The target was a DUF4158 domain-containing protein from Actinomycetes, possibly just one domain of it. The site, approached here by a nanobody, was a patch of helices and loops with hydrophobic side chains among acidic and lysine residues.

Target sequence: MARTIDEDELIEHWSLAGAELTLLAGKRGPTKLACALLLKFHQRHGQFPRGRTDLPDDAVEFVAKVVKVPAADLALYSWEGRTFE

Starting nanobody: QVQLVESGGGLVQAGGSLRLSCAASRRYSYLNIMAWFRQAPGKEREFVAKINLYSGSTTYGDSVKGRFTISRDKGKNTVYLQMDSLKPEDTAVYYCAADLGPDRYTSPEDWMYWGQGTQVTVSS

Here is the predicted structure of the unmutated complex.
Amino acid sequence: MARTIDEDELIEHWSLAGAELTLLAGKRGPTKLACALLLKFHQRHGQFPRGRTDLPDDAVEFVAKVVKVPAADLALYSWEGRTFE
Amino acid sequence: QVQLVESGGGLVQAGGSLRLSCAASRRYSYLNIMAWFRQAPGKEREFVAKINLYSGSTTYGDSVKGRFTISRDKGKNTVYLQMDSLKPEDTAVYYCAADLGPDRYTSPEDWMYWGQGTQVTVSS
Repeated sequence: MARTIDEDELIEHWSLAGAELTLLAGKRGPTKLACALLLKFHQRHGQFPRGRTDLPDDAVEFVAKVVKVPAADLALYSWEGRTFE
Repeated sequence: QVQLVESGGGLVQAGGSLRLSCAASRRYSYLNIMAWFRQAPGKEREFVAKINLYSGSTTYGDSVKGRFTISRDKGKNTVYLQMDSLKPEDTAVYYCAADLGPDRYTSPEDWMYWGQGTQVTVSS
């Protein structure tokens, strides 16, 4: 199985600190997963992703495990109002 | 990759004590919580105890409360399970587990990393 991001890189750049987990505690399902991904992407890149395709599949799967939301729930998140251009 | 290695298992008579240890390779790299689970032959893996690695907060399964103590050794990537007043019913393979997520889960399927297990046998 080809892997896009090795696990050490996932842990370093896509893990959430305790304060970040607390910030997300009130969110559920697709919103929780999306917000976690947006937070970590922004922390690394200084900008928000333009849409789902900017988020590596390996990162989505990893963050989903961390926040305990099925990765498939991300498909239910509305990207309307986000920059996709 | 996070790796967990258990030690301290063995044979002990009922009423005795054992101390299990679990060393984690990435103590400072975003592990939020560690736990002990156990599995007796023919039974499901059972939650024993968990500890929040930042706050020190602990939670115990009902069958071990008051007899077992989970603790951590900050700076050494190690957690412990002190097992006192052991009973034959405590006989099981004991597993260390760790997770990067919130500290409220006790089901085995919610944990990302697992050790190989260490056998504890309590004779009558």

Every structure and outcome here reflects a computed prediction, not a lab measurement. Numbering runs sequentially along each chain, and all mutations are in the nanobody.

At the start, CDR1 placed Arg26 by target Asp8 and Tyr30 on target Ile11 and Ser15. CDR3 set Leu100 and Met112 against target Phe62, with polar contacts to target Glu7 and Lys68. This was the initial working design.

## Variant 1: positions 33, 100 and 112

If I had to sum up the prediction for alanine in place of Ile33, phenylalanine in place of Leu100 and leucine in place of Met112, it'd be "worse". Leu100 had rested on target Phe62 and Val66, and Met112 on that same phenylalanine, while Ile33 had no consistent partner. The variant could not be placed reliably, leaving its contacts and the culprit unknown.

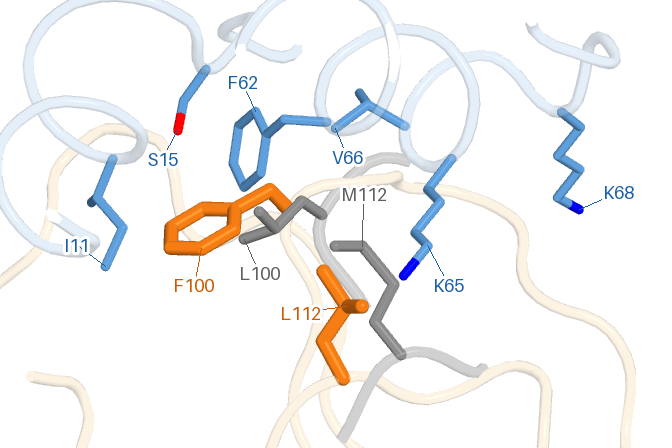
Phe100 and Leu112 near target Phe62 and Val66, with old side chains gray, new ones orange and target residues blue. Only one of the repeated predictions is pictured each time, with dashes for its possible hydrogen bonds; the text goes by what most predictions agree on, which may be fewer bonds.

## Variant 2: positions 99 and 105

With glutamine in place of Asp99 and arginine in place of Tyr105, predicted binding was weaker than the working design's. Asp99 had formed a salt bridge with target Lys68, and Tyr105 had leaned on it. No dependable pose emerged, but removing an acid and adding a positive charge beside a lysine plausibly hurt.

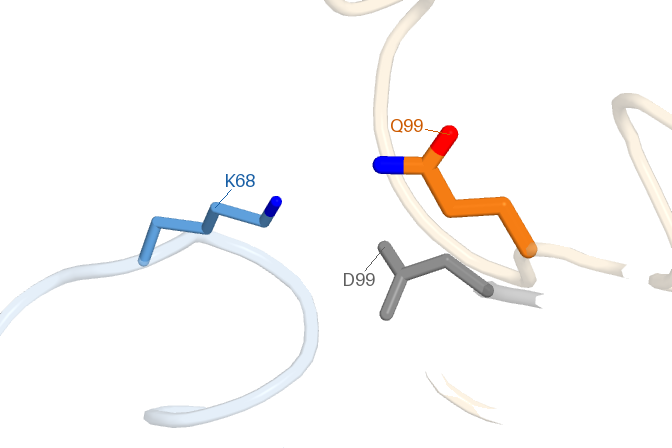
Glutamine in place of Asp99, with target Lys68.

## Variant 3: positions 30, 101 and 113

With aspartate in place of Tyr30, tyrosine in place of Gly101 and phenylalanine in place of Tyr113, modelled recognition was poorer. The new geometry was uncertain. Chemically, the mutations removed the ring on target Ile11, added bulk near target Leu21 and Val66, and deleted the hydroxyl available to hydrogen-bond target Glu7.

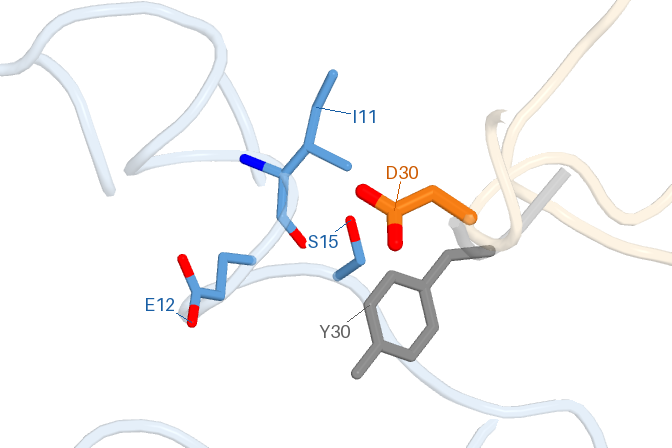
Aspartate in place of Tyr30, overlaid on the earlier pose, with target Ile11, Glu12 and Ser15.

## Variant 4: positions 100 and 104

In a word, the forecast for threonine in place of Leu100 and lysine in place of Arg104 was "worse". Threonine offered less hydrophobic surface for target Phe62 and Val66, and lysine kept the positive charge that had sat near target Lys32. Without a trustworthy pose, blaming lost packing remained a guess.

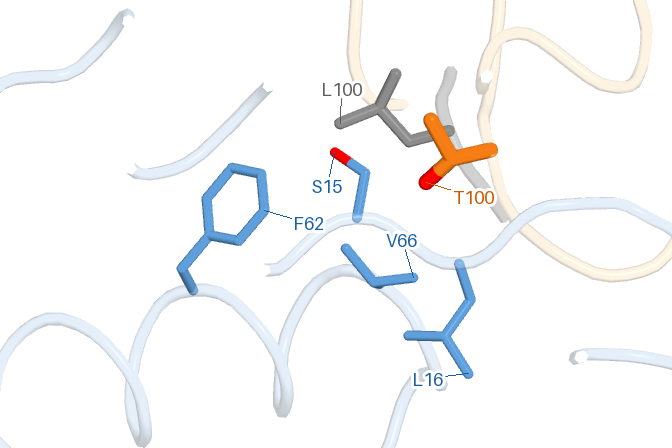
Threonine in place of Leu100, with target Phe62 and Val66.

## Variant 5: positions 26, 100 and 101

Given valine in place of Arg26, isoleucine in place of Leu100 and aspartate in place of Gly101, the nanobody was expected to bind less strongly. Its placement was unresolved. Valine could not keep the salt bridge to target Asp8, isoleucine reshaped a hydrophobic contact, and aspartate put charge where glycine had grazed target Leu21 and Val66.

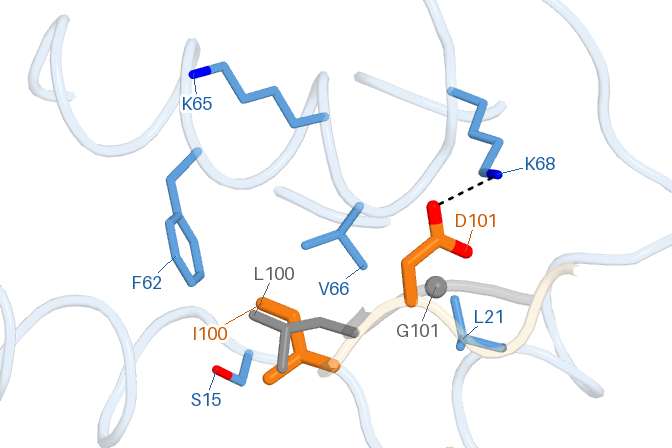
The Ile100 and Asp101 mutations, with target Leu21, Phe62 and Val66.

## Variant 6: positions 30, 100 and 102

For isoleucine in place of Tyr30, tryptophan in place of Leu100 and valine in place of Pro102, predicted recognition was poorer. Tryptophan may have been too large for leucine's spot on target Phe62 and Val66, or losing proline may have loosened CDR3. No convincing complex was available to settle it.

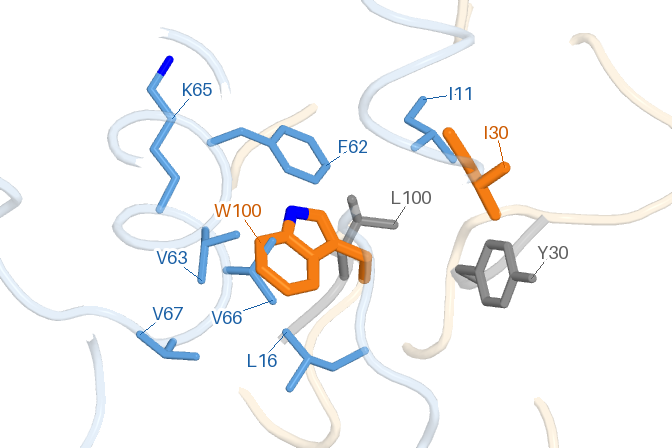
The Trp100 and Ile30 mutations, overlaid on the earlier pose, with target Ile11, Phe62 and Val66.

## Variant 7: positions 30, 101 and 113

My one-word summary of the prediction for tryptophan in place of Tyr30, aspartate in place of Gly101 and arginine in place of Tyr113 would be "worse". Arginine could in principle have paired with target Glu7, tyrosine's old partner, but no firm pose supported that. As in variant 5, Asp101 was a suspect that was not tested alone.

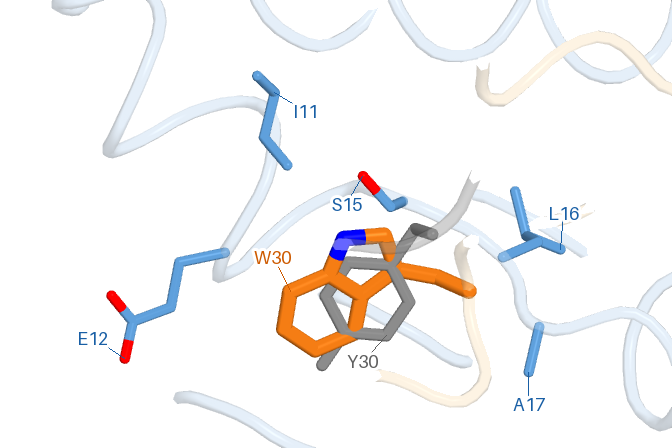
Tryptophan in place of Tyr30, with target Ile11, Glu12 and Ser15.

## Variant 8: positions 26, 105 and 113

With lysine in place of Arg26, phenylalanine in place of Tyr105 and glutamine in place of Tyr113, computed binding weakened. The original residues had met target Asp8, Lys68 and Glu7, respectively. Each replacement kept some of the old chemistry, yet the pose became doubtful, suggesting that reach or shape mattered somewhere.

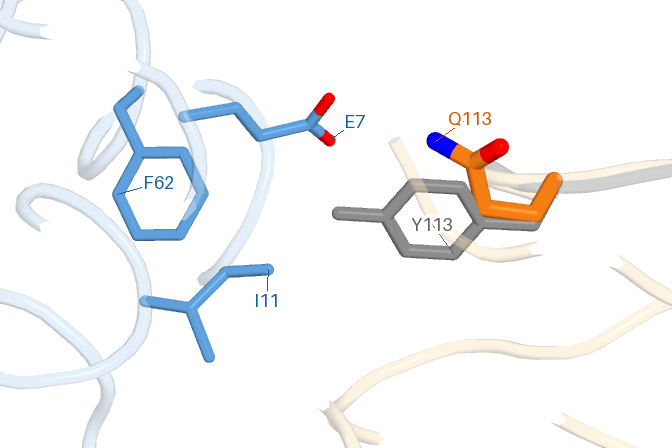
Glutamine in place of Tyr113, overlaid on the earlier pose, with target Glu7, Ile11 and Phe62.

## Variant 9: positions 26 and 112

With asparagine in place of Arg26 and leucine in place of Met112, recognition was predicted to be poorer. Asparagine lacked the charge that had paired with target Asp8, and branched leucine may have suited target Phe62 less than flexible methionine. The new contacts could not be read reliably.

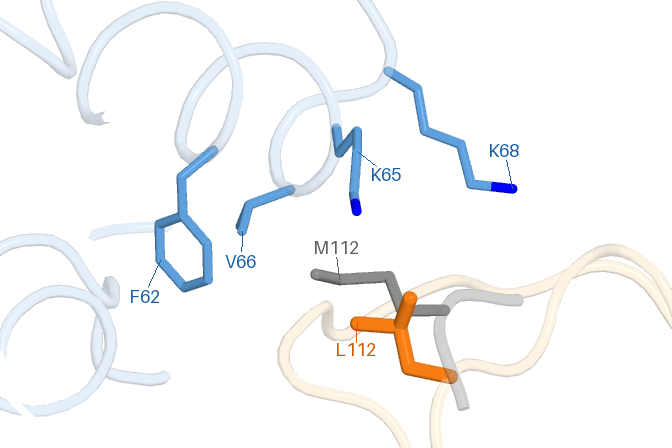
Leucine in place of Met112, with target Phe62, Lys65 and Val66.

## Variant 10: positions 30 and 104

If I had to describe isoleucine in place of Tyr30 and leucine in place of Arg104 in a word, the prediction would make it "neutral". Ile30 still touched target Ile11 but not Ser15. Leu104 removed the like charge near target Lys32 without finding a lasting partner. The effects may have been small or may have cancelled, and neither mutation was kept.

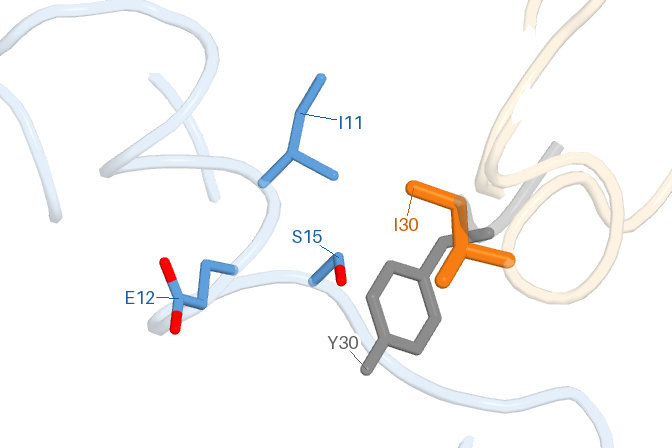
Isoleucine in place of Tyr30, with target Ile11 and Ser15.

## Variant 11: positions 30 and 55

Carrying phenylalanine in place of Tyr30 and aspartate in place of Ser55, the variant was modelled to bind about as strongly as the working design. Phe30 held onto target Ile11 and let go of Ser15, while CDR2 position 55 had no regular contact before or after. Tyrosine's hydroxyl seemed dispensable, and the working design stayed unchanged.

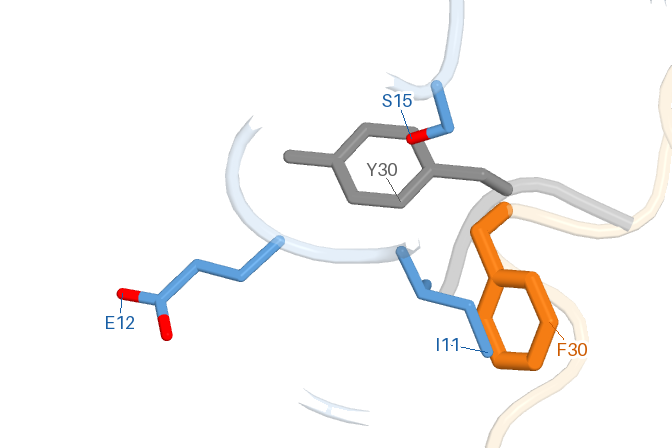
Phenylalanine in place of Tyr30, with target Ile11 and Ser15.

## Variant 12: positions 105, 110 and 113

With glycine in place of Tyr105, glutamate in place of Asp110 and threonine in place of Tyr113, computed recognition was poorer. No clear pose resulted. Asp110 had engaged target Lys68 through a backbone hydrogen bond, which glutamate might preserve, so I'd sooner suspect losing the tyrosines that had reached target Lys68 and Glu7.

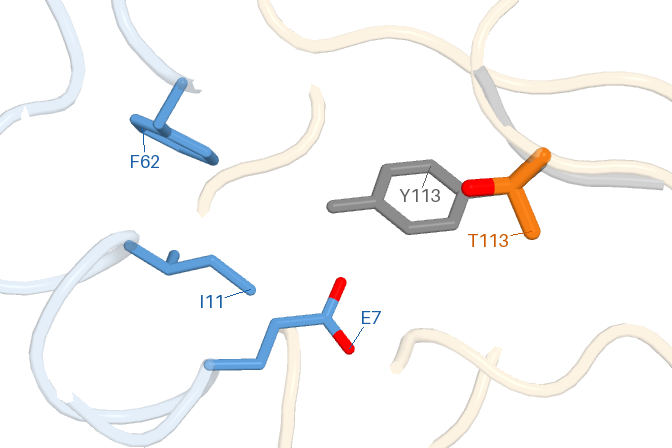
Threonine in place of Tyr113, overlaid on the earlier pose, with target Glu7, Ile11 and Phe62.

## Variant 13: positions 29 and 30

Summing up the prediction for lysine in place of Ser29 and asparagine in place of Tyr30, I'd say "far better". Ser29 had lacked a stable partner, whereas Lys29 lay along target Glu12, forming a salt bridge and hydrogen-bonding its backbone. Asn30 left target Ile11, hydrogen-bonded the side chain and backbone of target Ser15, and nestled against target Leu16 and Ala17. Binder Tyr113 also gained packing on target Glu7.

CDR1 apparently now matched the acidic helix and adjoining loop, though the credit could not be split. Both mutations entered the working design.

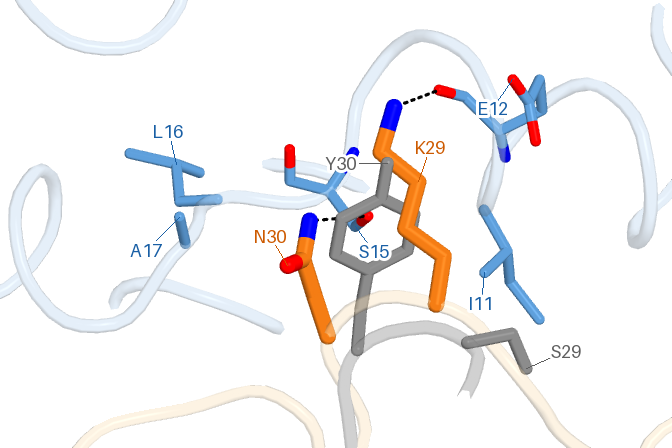
The Lys29 and Asn30 mutations, with target Glu12, Ser15, Leu16 and Ala17.

## Variant 14: positions 101 and 102

With tyrosine in place of Gly101 and tryptophan in place of Pro102, predicted binding fell below that of the new working design. The old residues had only brushed the target. Tyr101 now met target Leu21, Val66 and Val67 and hydrogen-bonded target Lys32, Trp102 touched target Leu21, and binder Tyr54 reached target Gly18.

Those gains did not explain the result. Binder Met112 lost target Phe62, and replacing glycine and proline may have strained the loop. Both mutations were dropped.

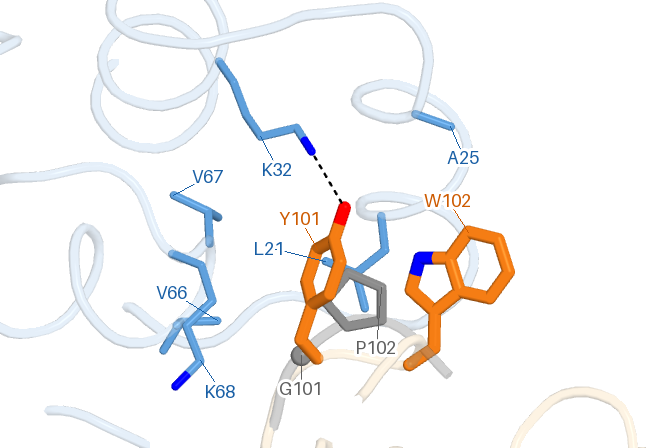
The Tyr101 and Trp102 mutations, with target Leu21, Lys32, Val66 and Val67.

## Variant 15: positions 100, 102 and 105

With phenylalanine in place of Leu100 and aspartate in place of both Pro102 and Tyr105, modelled recognition was better. Phe100 spanned target Ile11 and Phe62, where leucine had covered Phe62 and Val66. Asp102 settled on target Leu21, while Asp105 only skimmed tyrosine's old partner, target Lys68.

Elsewhere, backbone hydrogen bonds appeared between the nanobody's N-terminus and target Glu7, and between binder Asn32 and target Gly18. Binder Asp99 and Asp110 lost their bonds to target Lys68, and binder Met112 left target Phe62. All three mutations were kept. Phe100 had also appeared in the poorer variant 1, so context probably mattered.

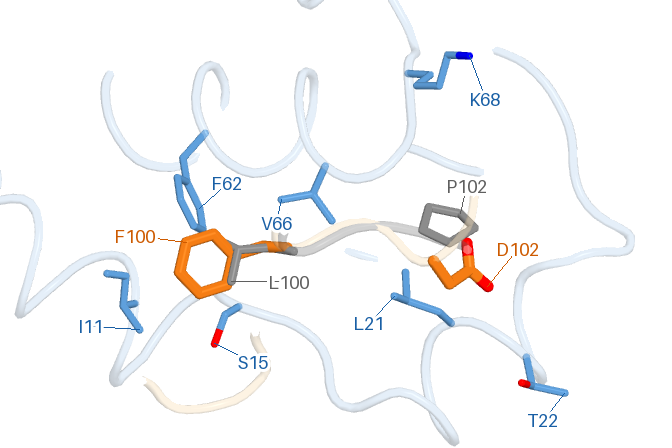
The Phe100 and Asp102 mutations, with target Ile11, Leu21 and Phe62.

## Variant 16: positions 54 and 100

My short verdict on leucine in place of Tyr54 and leucine in place of Phe100, as predicted, would be "far worse". Tyr54 in CDR2 had lain on target Gly18 and Ala19, but Leu54 found no steady hold. Binder Asn32 and Arg104 lost hydrogen bonds to the backbone of target Gly18 and Lys65, respectively.

Yet Leu100 touched target Ile11, Ser15, Phe62 and Val66, and binder Met112 regained target Phe62, so contacts only partly explained the drop. Either ring could have mattered, and the working design retained both.

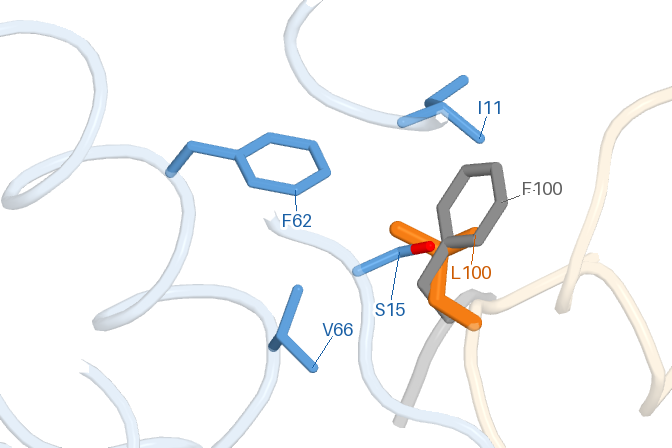
Leucine in place of Phe100, with target Ile11, Ser15, Phe62 and Val66.

## Variant 17: positions 32 and 104

With glutamine in place of Asn32 and isoleucine in place of Arg104, the variant was predicted to bind more strongly than the working design. Gln32 kept the contact with target Leu21 and the hydrogen bond to target Leu16's backbone, but lost the bond to Gly18. Ile104 stayed against target Lys68 while giving up arginine's bonds to the backbone of target Lys65 and Val66.

Binder Asp99 recovered its salt bridge, and Phe100 spread onto target Ser15 and Val66, although binder Tyr54 lost its packing and Gln1 its bond to target Glu7. Removing positive charge beside a lysine may have helped, but variant 10 had also removed it with no net gain. Both mutations were carried forward.

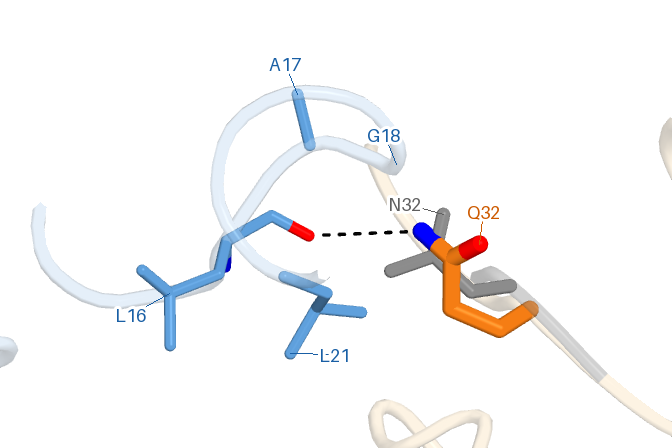
Glutamine in place of Asn32, with target Leu16, Gly18 and Leu21.

## What the target wanted

The best design combined variants 13, 15 and 17 and was predicted to be far better than the start, with a confidently modelled interface.

Final nanobody: QVQLVESGGGLVQAGGSLRLSCAASRRYKNLQIMAWFRQAPGKEREFVAKINLYSGSTTYGDSVKGRFTISRDKGKNTVYLQMDSLKPEDTAVYYCAADFGDDIDTSPEDWMYWGQGTQVTVSS

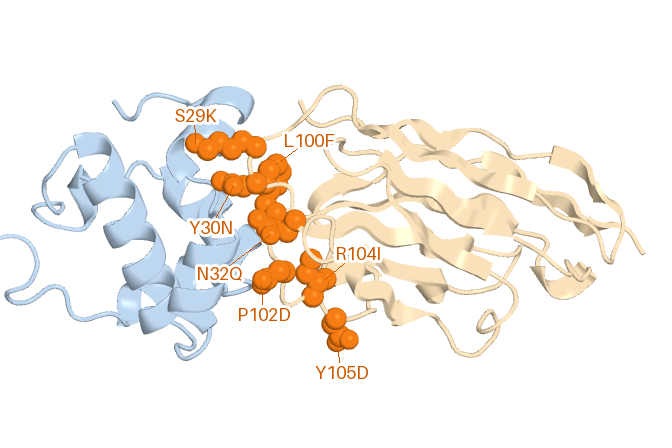
The final complex, with the target pale blue, the binder pale orange and side chains that differ from the start as orange spheres.

The predictions favored a largely polar CDR1: positive side chains at 26 and 29 for target Asp8 and Glu12, and amides at 30 and 32 for the target loop at Ser15 and Leu16. In CDR3, they favored phenylalanine at 100 and methionine at 112 on the hydrophobic patch around target Phe62, with tyrosine at 113 for target Glu7. Target Lys68 was best served by an acid at binder position 99, an uncharged hydrophobic residue at 104 and a backbone hydrogen bond involving 110. Aspartates at 102 and 105 came with an improvement but were not tested separately.

The predictions disfavored combinations that replaced binder Arg26, Asp99, Met112 or Tyr113, put bulk or charge at Gly101, or removed the rings at 54 and 100 together. Every variant carried several mutations, so these preferences for individual positions remain inferences.